Interviewer: A phenylalanine sits amid a largely helical, hydrophobic site on nucleoid-associated protein OG318_26440, from Actinomycetes. That protein is our target, and its sequence is MTTPLGSHRPDMQQFFQQAQAMQRNLLNAQQELATLQVQATSGNGAVRATVSGSAQLQRLDIAPEVADPHDTEGLAALVLAAIREATESAKELAEQKLMPTIAQTFTDSIGVNLQGVPGGN

The starting design is a 66-residue minibinder: SEEELEEEFEELKERIKEMKKENGLDEEEKAEFVEEALNLVLKRFMENGDIPRVIEDMIEFHQAFN

Computed backbone of the complex, before any changes:
Amino acid sequence: MTTPLGSHRPDMQQFFQQAQAMQRNLLNAQQELATLQVQATSGNGAVRATVSGSAQLQRLDIAPEVADPHDTEGLAALVLAAIREATESAKELAEQKLMPTIAQTFTDSIGVNLQGVPGGN
Amino acid sequence: SEEELEEEFEELKERIKEMKKENGLDEEEKAEFVEEALNLVLKRFMENGDIPRVIEDMIEFHQAFN
């Protein structure tokens, strides 16, 4: 026996609509993150790494002053440091962009107003 | 790891159900559990990007709270 559509379960219908909206919003947020760029530096600015909002490495800029063929270990350390920092910043950006979308559905479906949710407008 | 994360999800759902049975949840307690649940859902999504799984996680928490 199938339940008729409409007014029999309005809270479940509202929940399904909210879940579908969240699915679309999460997909859109993932696409937006891929278009954003995050940068970090090491070696007092001598090495700069650029990653996407999804933490894909896109660019490295290395100053000639630290591109020393006689100290490749030092250069590698600076490159890794810049990439690690940029990746951490991209993670923070992704959390900032994604949390409001997820929190909105919880707030609407469970009826709790959350403090501290980024972008809770 | 995914195994550790699944244990965190199950543990939180059990804590919600136990606290609800024992004393009921006031609004502050409910908000604290919701924030913890959101962090777990976000943590899993950040690891795998699995949108259908986020929906499943949300449904399971909704059932635990209600």

How does it meet that phenylalanine?

Designer: All structures and binding effects here are computer predictions, not measurements. The target's F106 is surrounded by binder V34 and L38 from helix 2, and M58 and F61 from helix 3. Helix 2 also runs along the target from K91 to L114, while helix 3 follows F15 to L27. Each mutant is compared with the best design so far, the reference.

Interviewer: Does A31W with M46Q represent an improvement in predicted binding?

Designer: No, a large regression is predicted. In helix 2, A31 grazes target V112 and L114, and M46 rests on target K91 and A94. The mutant has no reliable docked structure, so I cannot tell whether the bulky tryptophan or the polar glutamine is responsible.

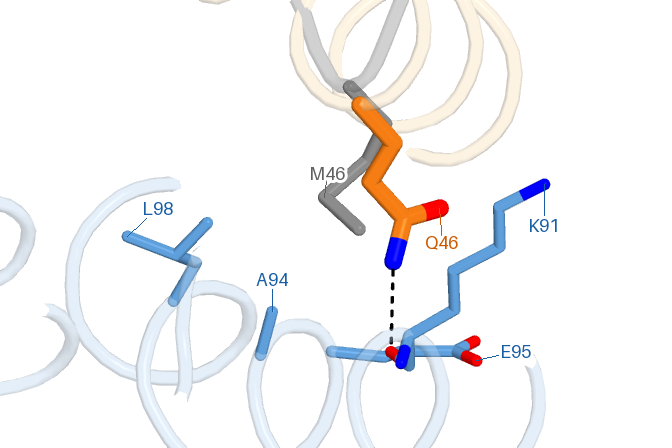
M46Q beside target K91, A94, E95 and L98, with the old side chain gray, the new one orange and target residues blue. Here and below, any dashes link polar atoms that lie close in one sampled model; a bond that most other predictions lack is treated as absent in the text.

Interviewer: Is I51P with I55R an upgrade over the reference?

Designer: Yes, a large predicted upgrade, and it becomes the reference. Early in helix 3, proline keeps isoleucine's contacts with target Q23, L26 and L27 and adds Q30. Arginine extends position 55 from target A19 to Q20 and Q23. Proline often suits a helix's first turn, and a long, polar-tipped chain suits glutamines, though either substitution could account for the gain.

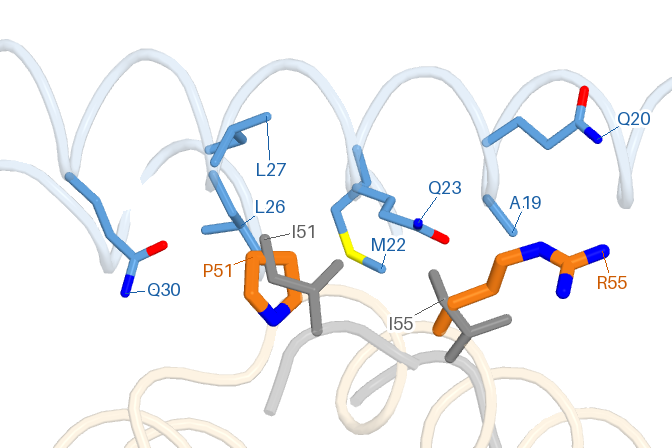
I51P and I55R with target A19, Q20, Q23, L26, L27 and Q30.

Interviewer: Is the effect of L38I, L42W, V54F and F65Y on computed affinity positive, negative or null?

Designer: Strongly negative, by prediction. The original residues all meet hydrophobic target side chains: L38 at I102 and F106, L42 at M99, V54 at M22 and L26, and F65 at I110. The larger rings might crowd the interface, but the mutant cannot be placed with confidence.

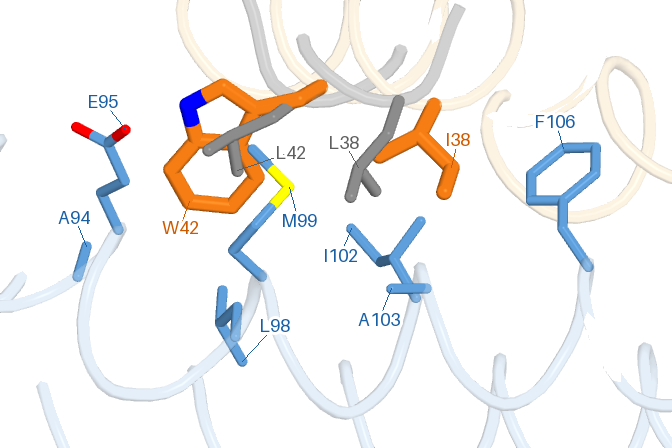
L38I and L42W near target E95, L98, M99, I102 and F106.

Interviewer: Is the binder predicted to bind better with P52N and R55L?

Designer: No, it is expected to bind worse. N52 hydrogen-bonds to target Q23, where proline simply packs, but L55 loses arginine's reach to target Q20. The binder's K30 and G49 also lose hydrogen bonds, so the new bond comes with costs elsewhere.

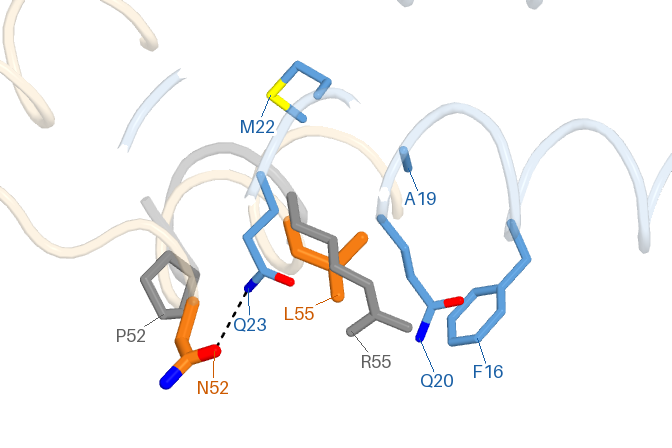
R55L and P52N with target A19, Q20 and Q23.

Interviewer: Is weaker binding expected with L38Q and N66F?

Designer: No, better binding is predicted, and both are carried forward. Q38 retains leucine's packing on target M99, I102, A103 and F106, giving up V117. At the binder's tail, F66 finds target I110, where asparagine has no stable partner. That added hydrophobic contact may help, but the substitutions are not separated.

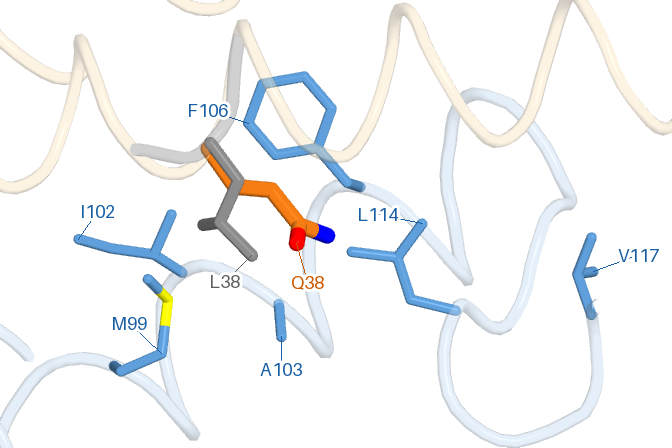
L38Q among target M99, I102, A103, F106 and V117.

Interviewer: Do E28D, A31V, L42F and H62F represent an improvement?

Designer: No, the prediction is a regression. D28 and V31 make no lasting target contact. F42 meets the same target residues as leucine, E95, L98, M99 and I102, while F62 adds target S109 to histidine's F15. Meanwhile binder K30 lets go of target I110, and Q38 of target I102, perhaps because the rings shift the fit.

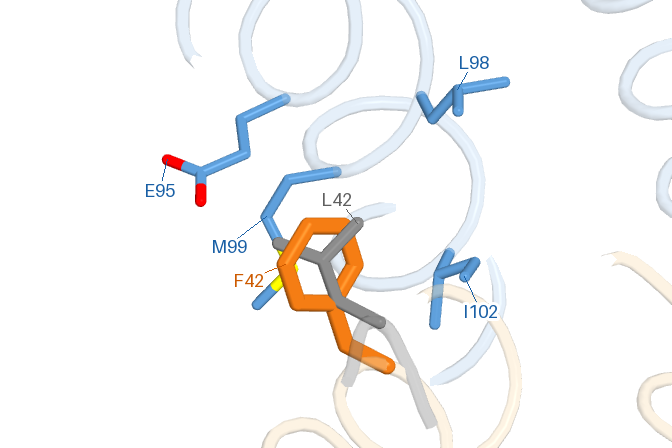
L42F against target E95, L98, M99 and I102.

Interviewer: Is Q38H with M46L an upgrade?

Designer: No, it is a large predicted downgrade. H38 trades target M99 for L114, and the shorter L46 loses target K91. Binder L42 also slips off target M99. I infer that these stiffer side chains follow the target helix less well than glutamine and methionine.

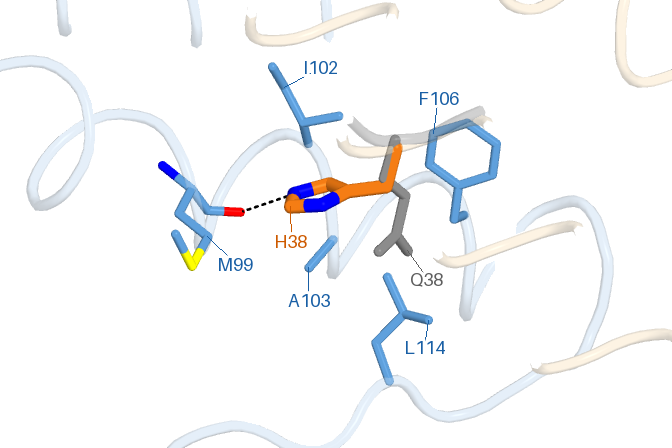
Q38H with target M99, I102, A103, F106 and L114.

Interviewer: What effect do R55V and H62F have on predicted affinity?

Designer: A negative one, as modelled. F62 spreads from target F15 onto P10, M12 and S109, but the short V55 misses target Q20, and binder M58 loses target I110. Wider contact at one position does not guarantee a better interface.

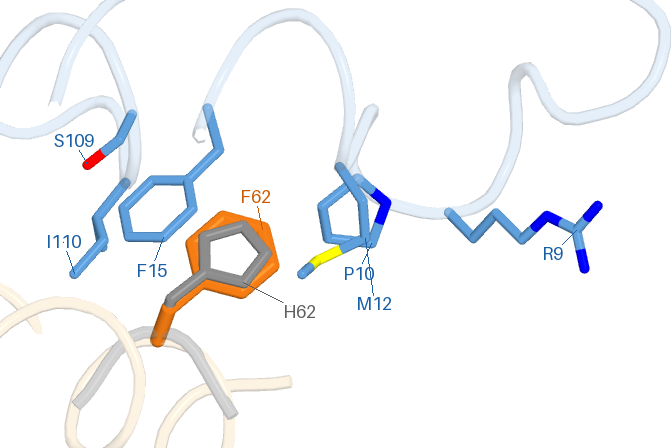
H62F with target P10, M12, F15 and S109.

Interviewer: Is the binder expected to bind better with Q38L, R55V, M58L and H62Y?

Designer: No, worse, according to the prediction. L38 touches the same target residues as glutamine, Y62 spreads toward target P10, M12, S109 and I110, and V55 again misses target Q20. L58 gains target I102 but gives up F15, T105 and I110, suggesting that leucine spans this central space less well than methionine.

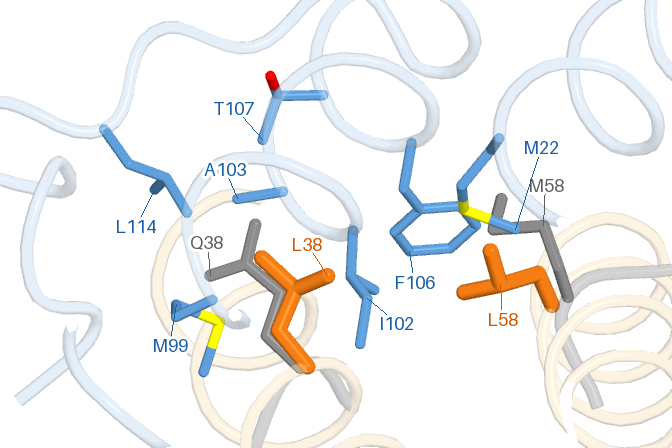
Q38L and M58L with target M22, M99, I102, A103 and F106.

Interviewer: Is weaker binding predicted with E27I and F66A?

Designer: Yes, much weaker binding is predicted. Position 27, in helix 2, has no stable target contact either way. Alanine removes the tail's packing on target I110, and binder K30 loses both its packing and its hydrogen bond there. Uncovering I110 is a plausible cause, though E27I may contribute.

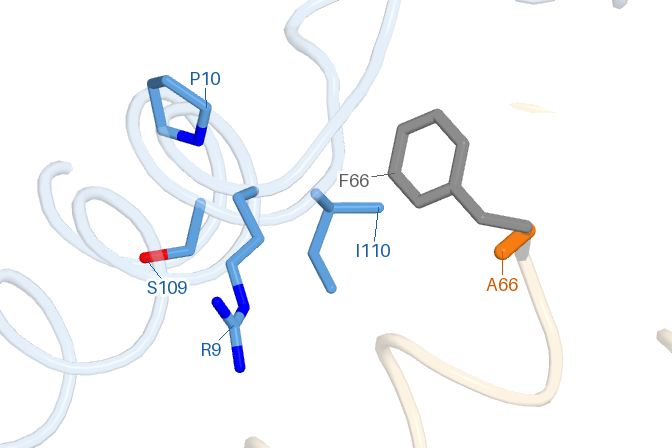
F66A near target S109 and I110.

Interviewer: Does R55Q with H62Y represent an improvement?

Designer: No, a large regression is computed. Y62 hydrogen-bonds to target R9 and the backbone of P10, but Q55 only brushes the target A19, Q20 and Q23 surface that arginine covers. Binder P51 also loses target L26. Bonds to a probably flexible loop may be poor compensation for looser packing along the helix.

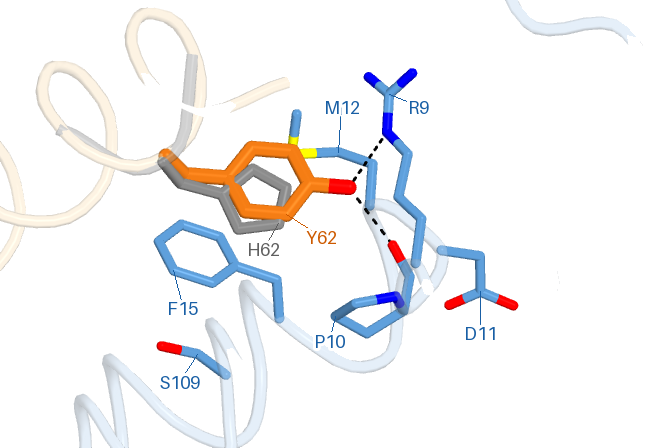
H62Y with target R9, P10, M12 and F15.

Interviewer: Is Q38M with R55V an upgrade?

Designer: No, the predicted downgrade is large. M38 keeps glutamine's contacts and adds target L114, while V55 again lacks target Q20. Binder K30 loses its hydrogen bond to target I110, and M58 its packing there. The contacts do not explain why the drop is so steep.

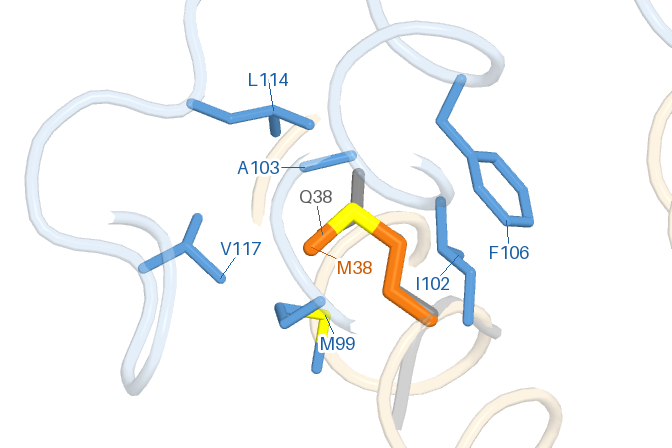
Q38M with target M99, I102, A103, F106 and L114.

Interviewer: Is the effect of Q38R and P52V positive, negative or null?

Designer: Essentially null in the prediction, so the reference stays. R38 keeps target M99, A103 and F106 but loses I102, and V52 only skims target Q23. Arginine's long stem may stand in for glutamine's, letting a charged residue sit beside this hydrophobic patch.

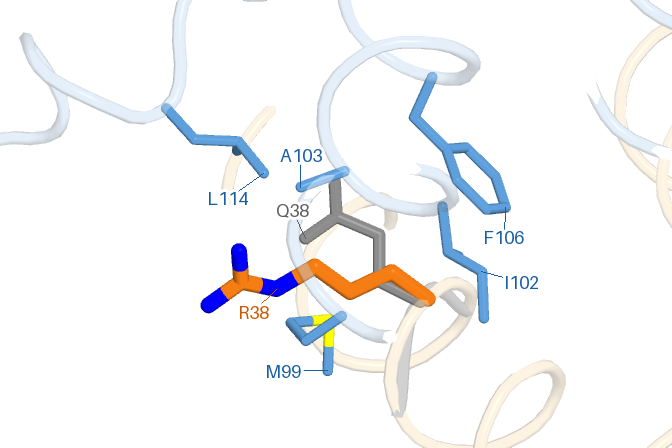
Q38R near target M99, I102, A103 and F106.

Interviewer: Is the binder predicted to bind better with E28K and M58F?

Designer: No, it is expected to bind about the same, and neither is kept. Position 28 stays clear of the target despite its reversed charge. F58 holds all of methionine's contacts and adds target A19 and S109. There seems to be room for a ring, without an evident reward.

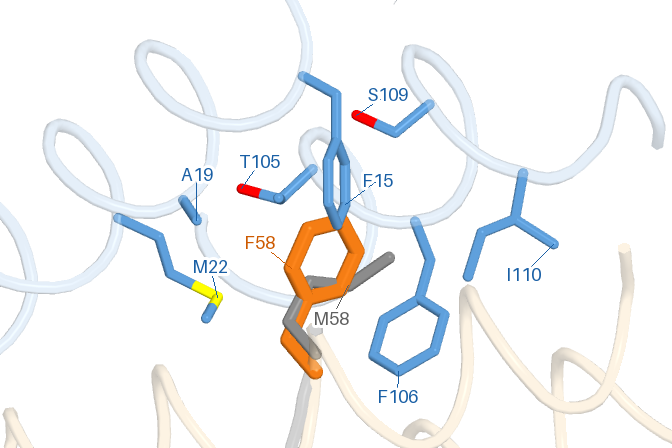
M58F among target F15, A19, M22, T105, F106 and S109.

Interviewer: Is weaker binding expected with V34A, N39R, F45L and F66N?

Designer: No, better binding is expected, and this becomes the reference. A34 keeps target L114 but leaves F106, and R39 has no stable partner. L45 keeps target L26 and L98 but leaves Q30. The restored N66 swaps packing on target I110 for hydrogen bonds to the side chain and backbone of S109. Binder H62 now bonds to S109 too, and F65 reaches target F106. Smaller helix 2 residues may let helix 3 settle differently, but no substitution can take sole credit.

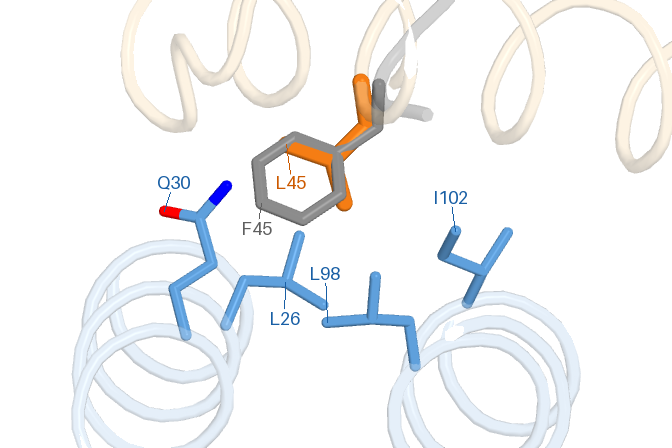
F45L with target L26, Q30, L98 and I102.

Interviewer: Does E18K with H62I represent an improvement?

Designer: No, a regression is predicted. Position 18, in helix 1, stays away from the target. I62 still packs on target F15 and S109, but loses M12 and cannot make histidine's hydrogen bond to S109. Binder N66 also loses its bond to that serine's backbone, so a disrupted polar network is a likely explanation.

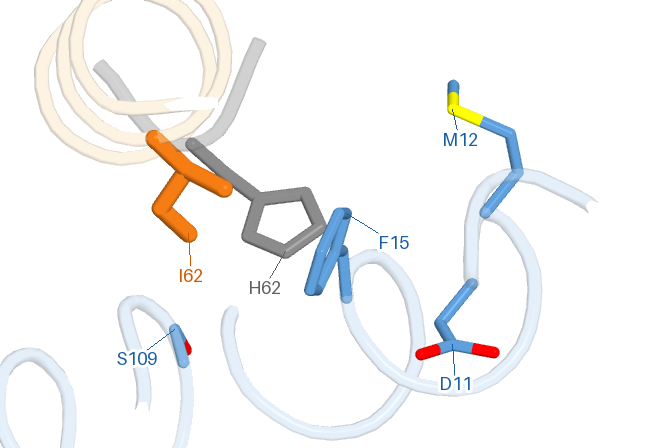
H62I with target M12, F15 and S109.

Interviewer: Is E27Y with D50W an upgrade?

Designer: No, a large downgrade is expected. Binder E27 now lies against target V112, and D50, in the loop before helix 3, grazes target Q30. The mutant yields no trustworthy binding arrangement. Aspartate often caps the start of a helix, so losing it might unsettle the binder, but that is conjecture.

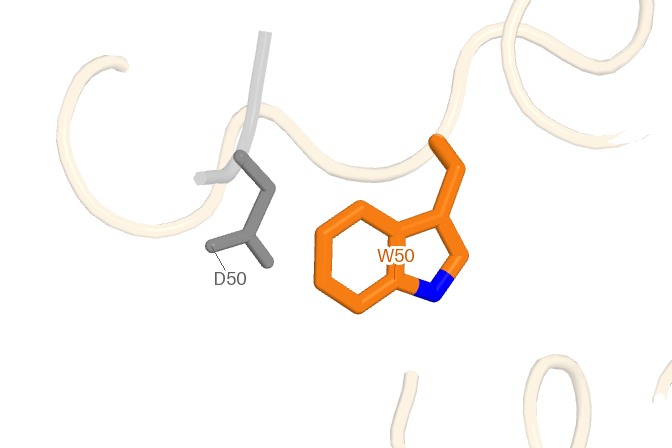
D50W laid onto the earlier design's pose, with no target residue close enough to be drawn.

Interviewer: What effect do G49N and P51Y have on modelled affinity?

Designer: The predicted effect is negative. N49, like glycine, hardly meets target Q30. Y51 keeps target L26, L27 and Q30 but loses Q23, as does neighboring P52. Binder R39 gains a salt bridge to target E95, yet that is not enough. Glycine and proline may shape this turn better.

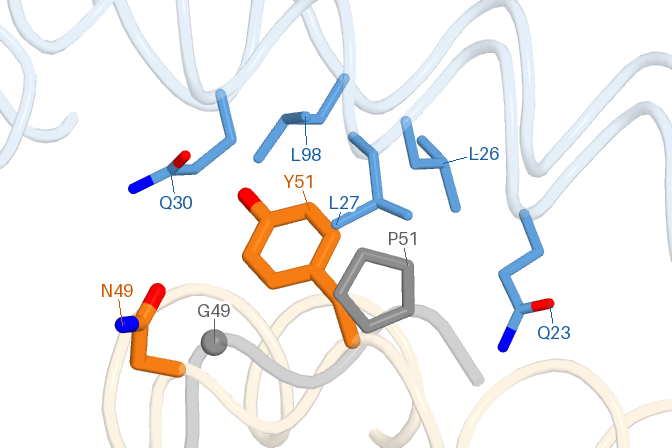
P51Y and G49N with target Q23, L26, L27 and Q30.

Interviewer: Which design comes out best overall?

Designer: The one carrying V34A, L38Q, N39R, F45L, I51P and I55R, with position 66 back at asparagine. It is predicted to bind far better than the start, with a confidently modelled interface. Its sequence is SEEELEEEFEELKERIKEMKKENGLDEEEKAEFAEEAQRLVLKRLMENGDPPRVREDMIEFHQAFN

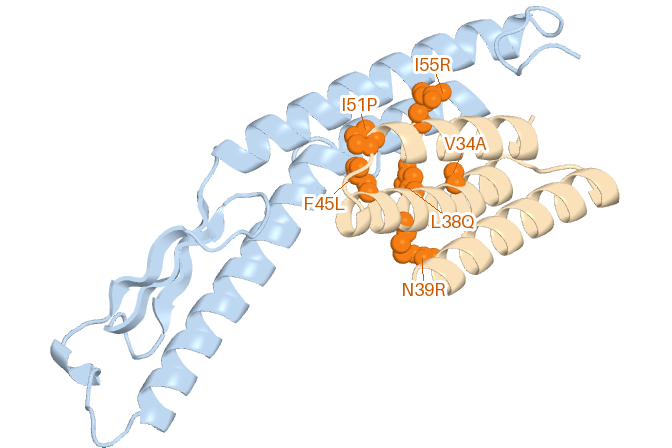
The final complex, with the target pale blue, the binder pale orange and side chains that differ from the start as orange spheres.

Interviewer: What does this target want from a binder?

Designer: The predictions favor a hydrophobic core with polar edges. Binder A37, V41, M58, F61 and F65 surround target F106, while L42 and L45 cover target L98. Position 58 appears to accept phenylalanine as well as methionine. At position 38, flexible, polar-tipped glutamine serves, and arginine seems tolerated.

Along the target's glutamine-rich helix, the predictions favor compact P51 against L26 and L27, and long R55 reaching Q20 and hydrogen-bonding to Q23. At the other end, they favor H62 and N66 bonding to target S109, with K30 and F65 covering target I110.

They argue against shortening R55, replacing H62 with a hydrophobic or larger aromatic residue, or putting bulky rings at position 42 or around the turn into helix 3. Since every mutant combines substitutions, these are patterns rather than isolated effects. Extra contacts and new hydrogen bonds often accompany weaker predicted binding, so judge each by what the rest of the interface gives up.